# Side-chain changes in a nanobody against an Emiliania huxleyi UBC core domain-containing protein

The target was a UBC core domain-containing protein from Emiliania huxleyi.

Target sequence: SKRPHAECAAASATSDGGILATSIQGPVGSAFTGGVFQCVVHLPERFPEQPPMVKMRTKIYHPNIDGQTGSVLLANWSPSVLVEKSIAQVVAELLANPMLGQTSPSEALNPKTAKTFLRDPRKFKQTAAEWVRLYA

Starting nanobody, numbered sequentially along the chain: QVQLVESGGGLVQPGGSLRLSCAASGFSLSSFANYWVRQAPGKGPEWLSHMSIDGSDIKYTDSVKGRFTISRDNAKNTLYLQMNSLKPDDTAVYYCVADSGDDDDPDYWGQGTQVTVSS

Predicted complex (target, then binder):
């Protein structure tokens, strides 16, 4: 399909949702530049009113991606984002803006990583880039 | 009761200046590292500047270096951000933060003050 992420977003009708595997390029200029990240998307029954269940299969140092499960927190999800963006583009945007939709580290899935992102951005970038080299 | 209250925001034309204040009550700012964070509409928060506990180590993000100055008046228990040469891209809510020092505990955050840079 020319727009598999949009078709996935629009087409799911089951309680287990369609499972789509896709690759996300680390956005240029982000801490993830040069990485290729495998992720899977599971659409819940009430998608798009409920956010997609996204799991990153490639290990990544990120305040909103769980290091063990790969679960991705899409803060402030709105169905309206799908008018202009695929789910893959939403995930790429989160890589470019790691705390998108959040203000304080306590809102992040990984508050310690979020503190590093805000308090020591150079260390955040170094650690994230090291993980890209190792795992992506 | 522990509180941080930002003030001094407002509407300013490009090239203008503002001085933000952050008054702390219920604790001493000099017992914590302090920093400023901003958040523009539709974006994540951006760290701007950091001051160590004793005030001797001050750092800035590249986008504000040379234009913004962090300072603290320990007698007034107040943190400041002097913002010069303001640009439309500086439009955001500005927060002061007192770092708790414990990665497991939340930092203290103010409610924020709006800065809008437009003609």
């Amino acid at each position: 399909s020319k727009r598999p992420h949009a078709e996935c977003a629009a087409a799911s009708a089951t309680s287990d949702g369609g499972i789509l595997a896709t690759s996300i390029q680390g956005p240029v200029g982000s801490a993830f530049t040069g990485g290729v990240f495998q992720c899977v998307v599971h659409l819940p029954e009430r998608f798009p009113e409920q956010p997609p269940m996204v799991k990153m299969r490639t290990k990544i140092y990120h305040p909103n991606i769980d290091g063990q499960t790969g679960s991705v927190l899409l803060a402030n999800w709105s169905p309206s984002v799908l008018v202009e963006k695929s789910i893959a583009q939403v995930v790429a945007e989160l890589l470019a803006n790691p705390m998108l939709g959040q203000t304080s580290p306590s809102e992040a899935l990984n508050p310690k990583t979020a503190k590093t992102f805000l308090r020591d951005p150079r260390k955040f970038k170094q650690t994230a880039a090291e993980w890209v080299r190792l795992y992506a | 009761q522990v509180q941080l209250v930002e003030s001094g925001g407002g509407l300013v034309q490009p090239g203008g200046s503002l001085r933000l204040s952050c008054a702390a009550s219920g604790f001493s700012l000099s017992s914590f590292a302090n920093y400023w964070v901003r958040q523009a509409p539709g974006k994540g928060p951006e760290w701007l500047s950091h001051m160590s506990i004793d005030g001797s180590d001050i750092k800035y993000t590249d986008s504000v270096k040379g234009r913004f100055t962090i300072s603290r008046d320990n007698a007034k228990n107040t943190l400041y951000l002097q913002m010069n040469s303001l640009k439309p891209d500086d439009t955001a809510v500005y927060y002061c933060v007192a770092d708790s020092g414990d990665d497991d505990d939340p930092d203290y955050w103010g409610q924020g003050t709006q800065v809008t840079v437009s003609s």

All structures and binding effects were predicted from computer models, and none was measured.

## G101E

Introducing G101E into CDR3 of the starting design improved predicted binding. Gly101 had no stable target contact, whereas Glu101 grazed target Arg119. Binder Asp99 stopped packing against Arg119 but added a salt bridge to target Lys115. Extra negative charge near these basic residues probably helped, and the mutant became the parent.

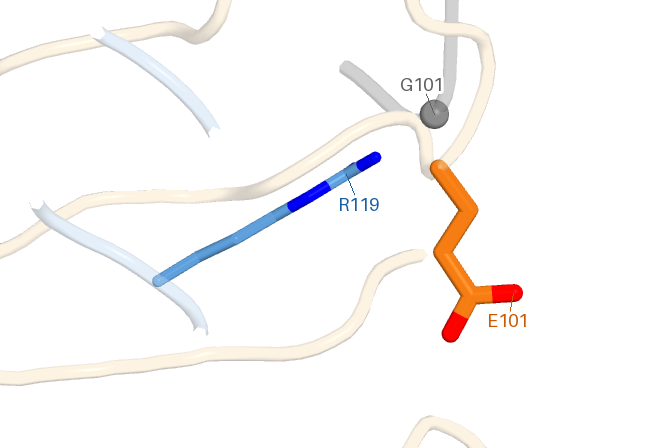
G101E near target Arg119, with the old side chain in gray, the new one in orange and the target in blue. Each close-up shows one of several predicted models, with close polar atoms joined by dashes; the text goes by what most predictions agree on, which may be fewer bonds.

## D99W and S100N

The mutant carrying D99W and S100N in CDR3 was expected to bind far less tightly than the parent. Asp99 had formed salt bridges with target Lys115 and Arg119, while Ser100 had no lasting contact. The mutant could not be placed reliably on the target, and this comparison did not separate the two changes.

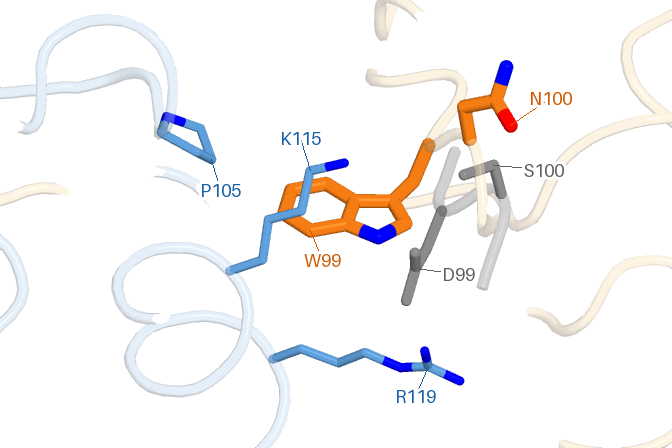
D99W and S100N with target Pro105, Lys115 and Arg119.

## D99W

D99W alone produced much looser predicted binding than the parent, again without a dependable binding geometry. It was therefore enough to cause a large loss without S100N. Tryptophan removed the carboxylate that had paired with target Lys115 and Arg119, and its large ring may not have fitted among the surrounding side chains.

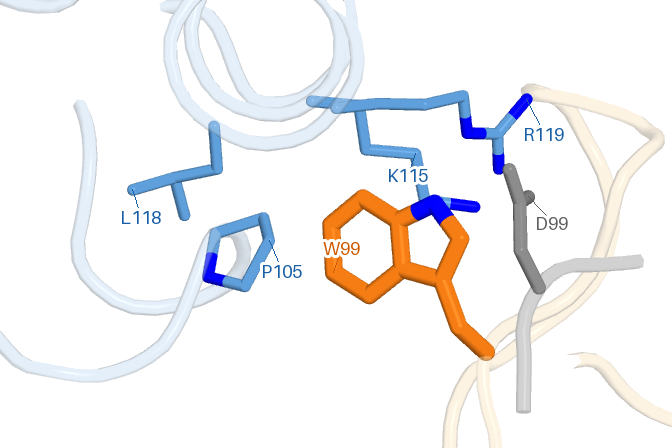
D99W with target Pro105, Lys115, Leu118 and Arg119.

## D103W

With D103W in CDR3, the prediction was a severe impairment of binding. Asp103 had packed against target Lys112 and formed a salt bridge with target Arg119. The mutant had no trustworthy docked structure, but the parent may have relied on that charge pair to anchor the loop.

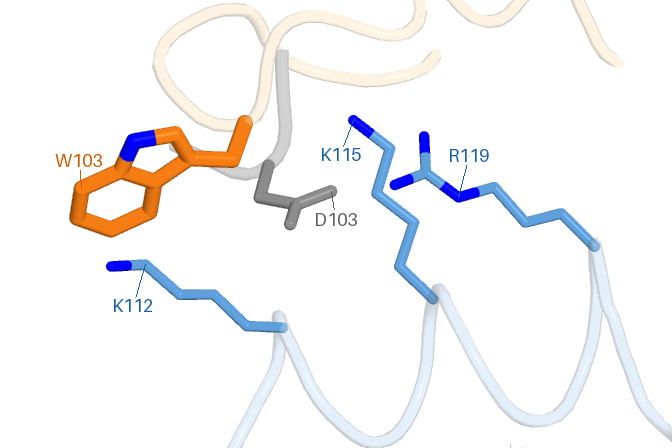
D103W laid onto the parent's pose, with target Lys112, Lys115 and Arg119.

## E101R

The E101R mutant was predicted to bind less tightly than the parent. Glu101 had lightly touched target Arg119, but Arg101 made no persistent contact. Binder Asp99 also lost its salt bridge to target Lys115, and binder Asp103 its packing against target Lys112. A positive charge facing this basic surface probably disturbed the loop.

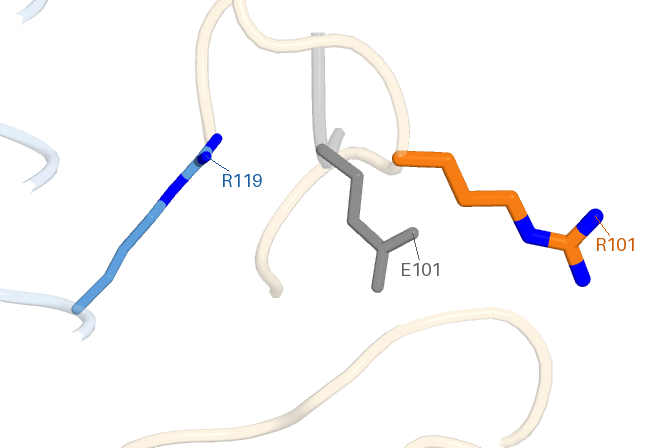
E101R near target Arg119.

## D99W and D103W

Combining D99W and D103W gave far weaker computed binding than the parent. The two aspartates had supplied salt bridges to target Lys115 and Arg119, and the mutant lacking both had no reliable placement. Neither tryptophan rescued the other.

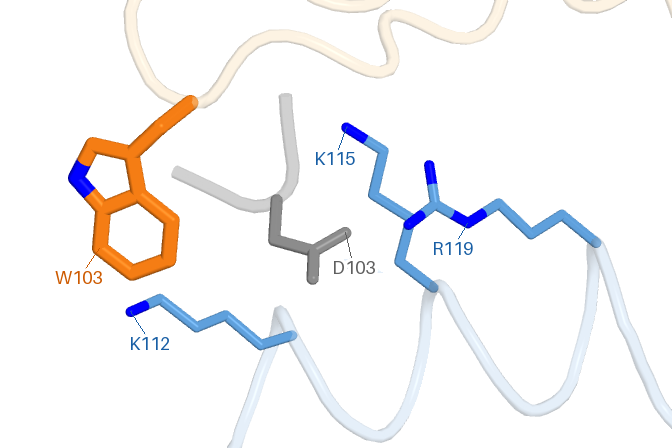
D103W of the double mutant laid onto the parent's pose, with target Lys112, Lys115 and Arg119.

## D102Y and D103Y

When D102Y and D103Y were introduced into CDR3, predicted binding fell sharply. The backbone of Asp102 had hydrogen-bonded to target Lys115, and Asp103 had contacted target Lys112 and Arg119. No convincing complex emerged. Lost charge or added bulk could have been responsible, and neither tyrosine was tested alone.

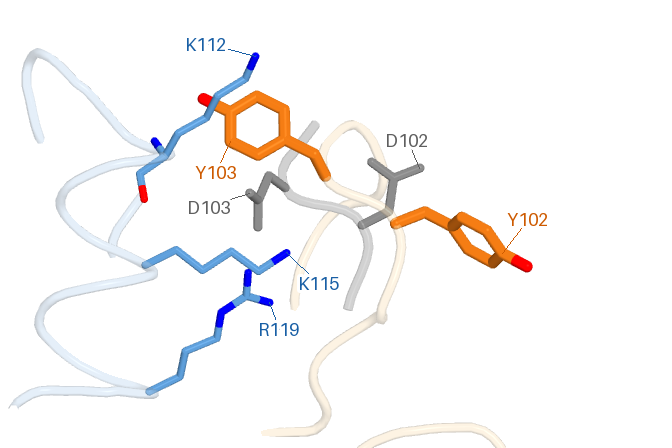
D102Y and D103Y laid onto the parent's pose, with target Lys112, Lys115 and Arg119.

## Y35K

The Y35K mutant, altered in CDR1, was expected to bind much more weakly than the parent. Tyr35 had packed against target Arg119, whereas the mutant's position on the target was uncertain. Lysine likely brought a repulsive charge close to that arginine.

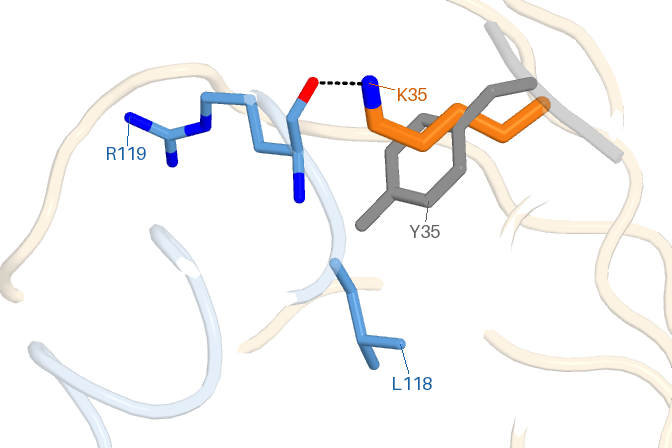
Y35K with target Leu118 and Arg119.

## S100N

S100N alone produced predicted binding about equal to the parent's. Ser100 had not engaged the target consistently, and Asn100 only brushed target Lys115 and Arg119, while binder Asp99 lost its salt bridge to Lys115. These small shifts may have offset each other, and the change was not kept.

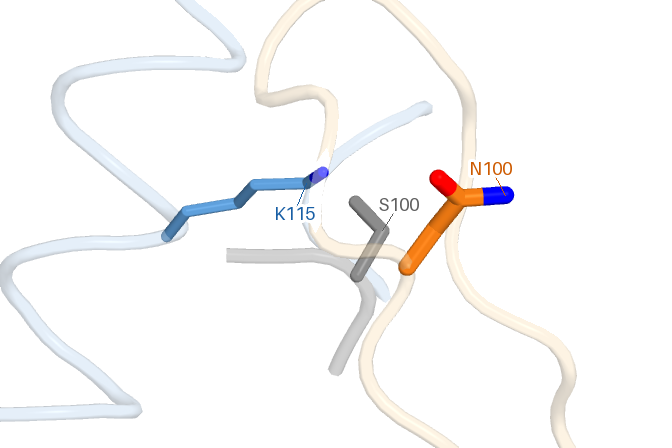
S100N near target Lys115.

## D99S

Introducing D99S left predicted binding essentially unchanged. The salt bridges of Asp99 gave way to a hydrogen bond from Ser99 to target Arg119. Binder Asp107 switched its salt bridge from target Lys115 to Arg119. Binder Asp103 took over from Asp102 in making a backbone hydrogen bond to Lys115, and stopped packing against target Lys112.

The acidic loop apparently compensated by rearranging, which suggested that D99W had suffered from bulk more than from lost charge. The parent was retained.

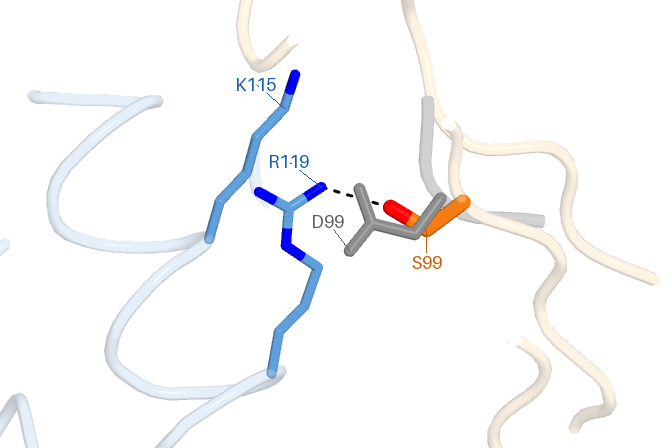
D99S with target Lys115 and Arg119.

## Y35D and D99W

The mutant combining Y35D and D99W was predicted to bind more tightly than the parent. Asp35 made only marginal contact with target Arg119, against which Tyr35 had packed. Trp99 replaced the Asp99 salt bridges with packing against target Pro105, Lys115 and Arg119. Binder Asp103 moved its salt bridge from Arg119 to Lys115, and binder Asp102 and Asp105 lost their backbone hydrogen bonds to Lys115.

Because D99W alone had been strongly unfavorable, its effect depended on position 35. The short aspartate plausibly made room for the indole ring while keeping a negative charge near Arg119. Y35D was not tested alone, and both changes were carried forward.

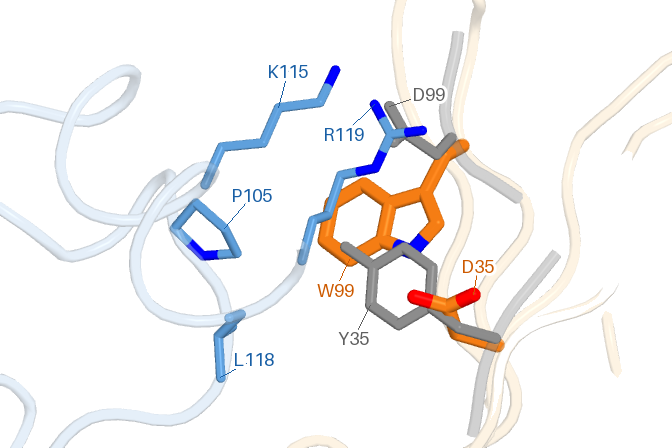
Y35D and D99W with target Pro105, Lys115, Leu118 and Arg119.

## D35F

D35F produced far looser modelled binding than the new parent. Asp35 had only a slight contact with target Arg119, yet replacing it left no credible binding arrangement. Phenylalanine, like the original tyrosine, may have crowded binder Trp99, and it also removed a negative charge.

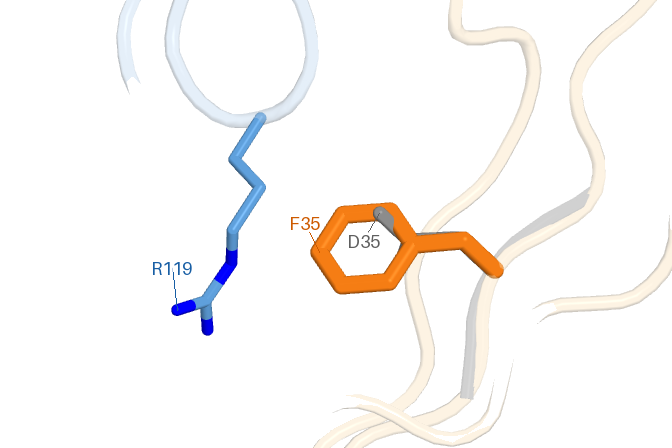
D35F laid onto the parent's pose, with target Arg119.

## D103W in the Asp35/Trp99 parent

Introducing D103W into this parent improved predicted binding. Asp103 gave up its salt bridge with target Lys115, and Trp103 packed against target Lys112, Lys115 and Thr116. Binder Glu101 gained a salt bridge with target Arg119.

The same change had been very damaging when Asp103 was paired with Arg119. Here that pairing had already gone, which may have freed the position for a ring lying along the lysines' hydrocarbon stems. The mutant became the parent.

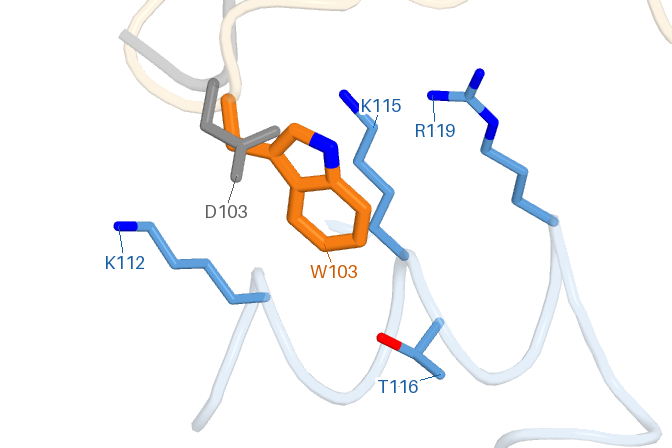
D103W with target Lys112, Lys115, Thr116 and Arg119.

## N34T

The N34T mutant, altered in CDR1, was expected to bind less tightly than the parent. Neither Asn34 nor Thr34 made regular contact with the target, so the contacts did not explain the loss.

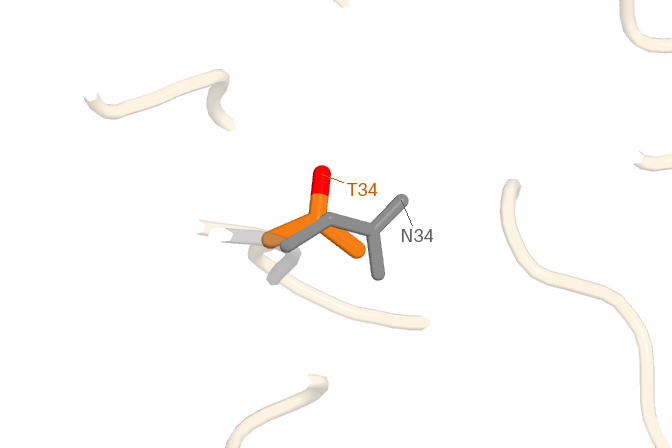
N34T, with no target residue close enough to be drawn.

## E101R in the Asp35/Trp99/Trp103 parent

E101R produced much weaker predicted binding than this parent. The salt bridge from Glu101 to target Arg119 disappeared, Arg101 found no stable partner, and binder Trp103 lost its packing against target Thr116. The penalty was larger than for the earlier E101R mutant, probably because the charge reversal now broke an established ion pair.

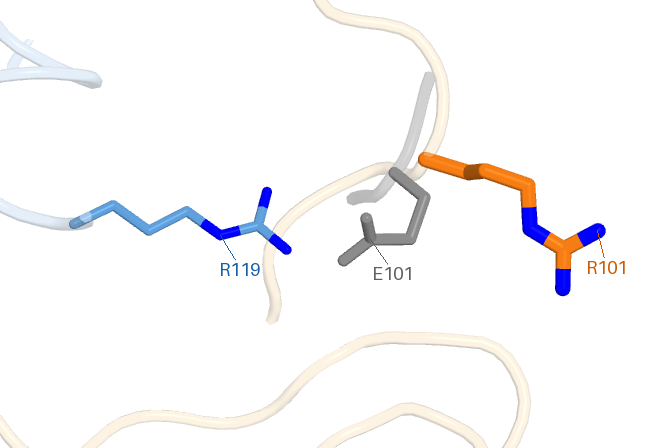
E101R with target Arg119.

## D107V

With D107V in CDR3, the prediction was a large loss of binding. Asp107 had both packed against target Lys115 and formed a salt bridge with it, and the mutant could not be docked with confidence. Valine likely left that lysine without its remaining acidic partner.

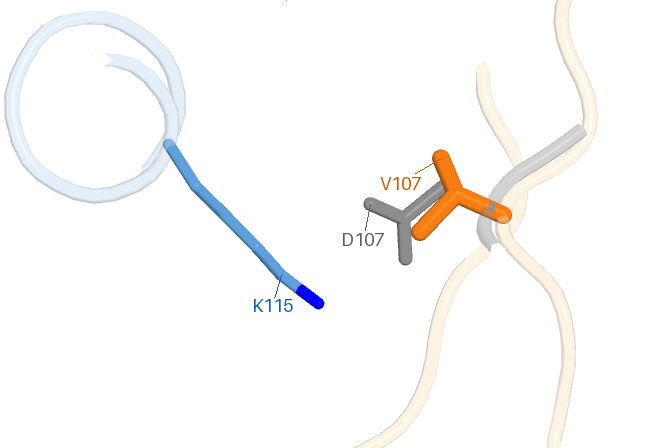
D107V laid onto the parent's pose, with target Lys115.

## Final design and target preferences

The best design carried Y35D, D99W, G101E and D103W. It was predicted to bind far better than the starting nanobody, with moderate confidence in the modelled interface.

Final sequence: QVQLVESGGGLVQPGGSLRLSCAASGFSLSSFANDWVRQAPGKGPEWLSHMSIDGSDIKYTDSVKGRFTISRDNAKNTLYLQMNSLKPDDTAVYYCVAWSEDWDDPDYWGQGTQVTVSS

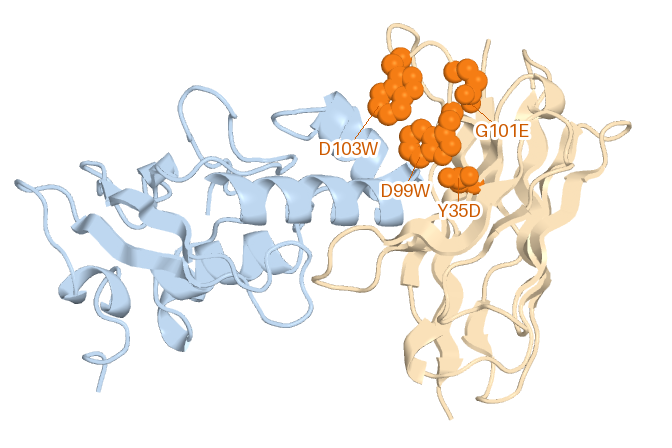
The final complex, with the target in pale blue, the binder in pale orange and the side chains that differ from the start as orange spheres.

The predictions favored a mix of acidic and aromatic side chains against the target's basic helical surface. Binder Glu101, Asp104 and Asp107 paired with target Arg119, Lys112 and Lys115, respectively. Binder Trp99 covered target Pro105, Lys115, Leu118 and Arg119, and binder Trp103 covered Lys112, Lys115 and Thr116.

Framework residues, which were never varied, supplied the other side of the interface. Binder Gln39 hydrogen-bonded to target Gln102 and Thr103, while binder Pro45, Trp47, Tyr95 and Trp109 packed across target Met99, Gln102 to Pro105, Leu118 and Pro121.

The models favored keeping acids at binder positions 101 and 107 and asparagine at 34, and adding tryptophans at 99 and 103 only alongside the small, acidic Asp35. They disfavored positive charge at 35 or 101, an aromatic residue at 35 together with Trp99, and bulky rings at 103 while Asp103 still paired with target Arg119.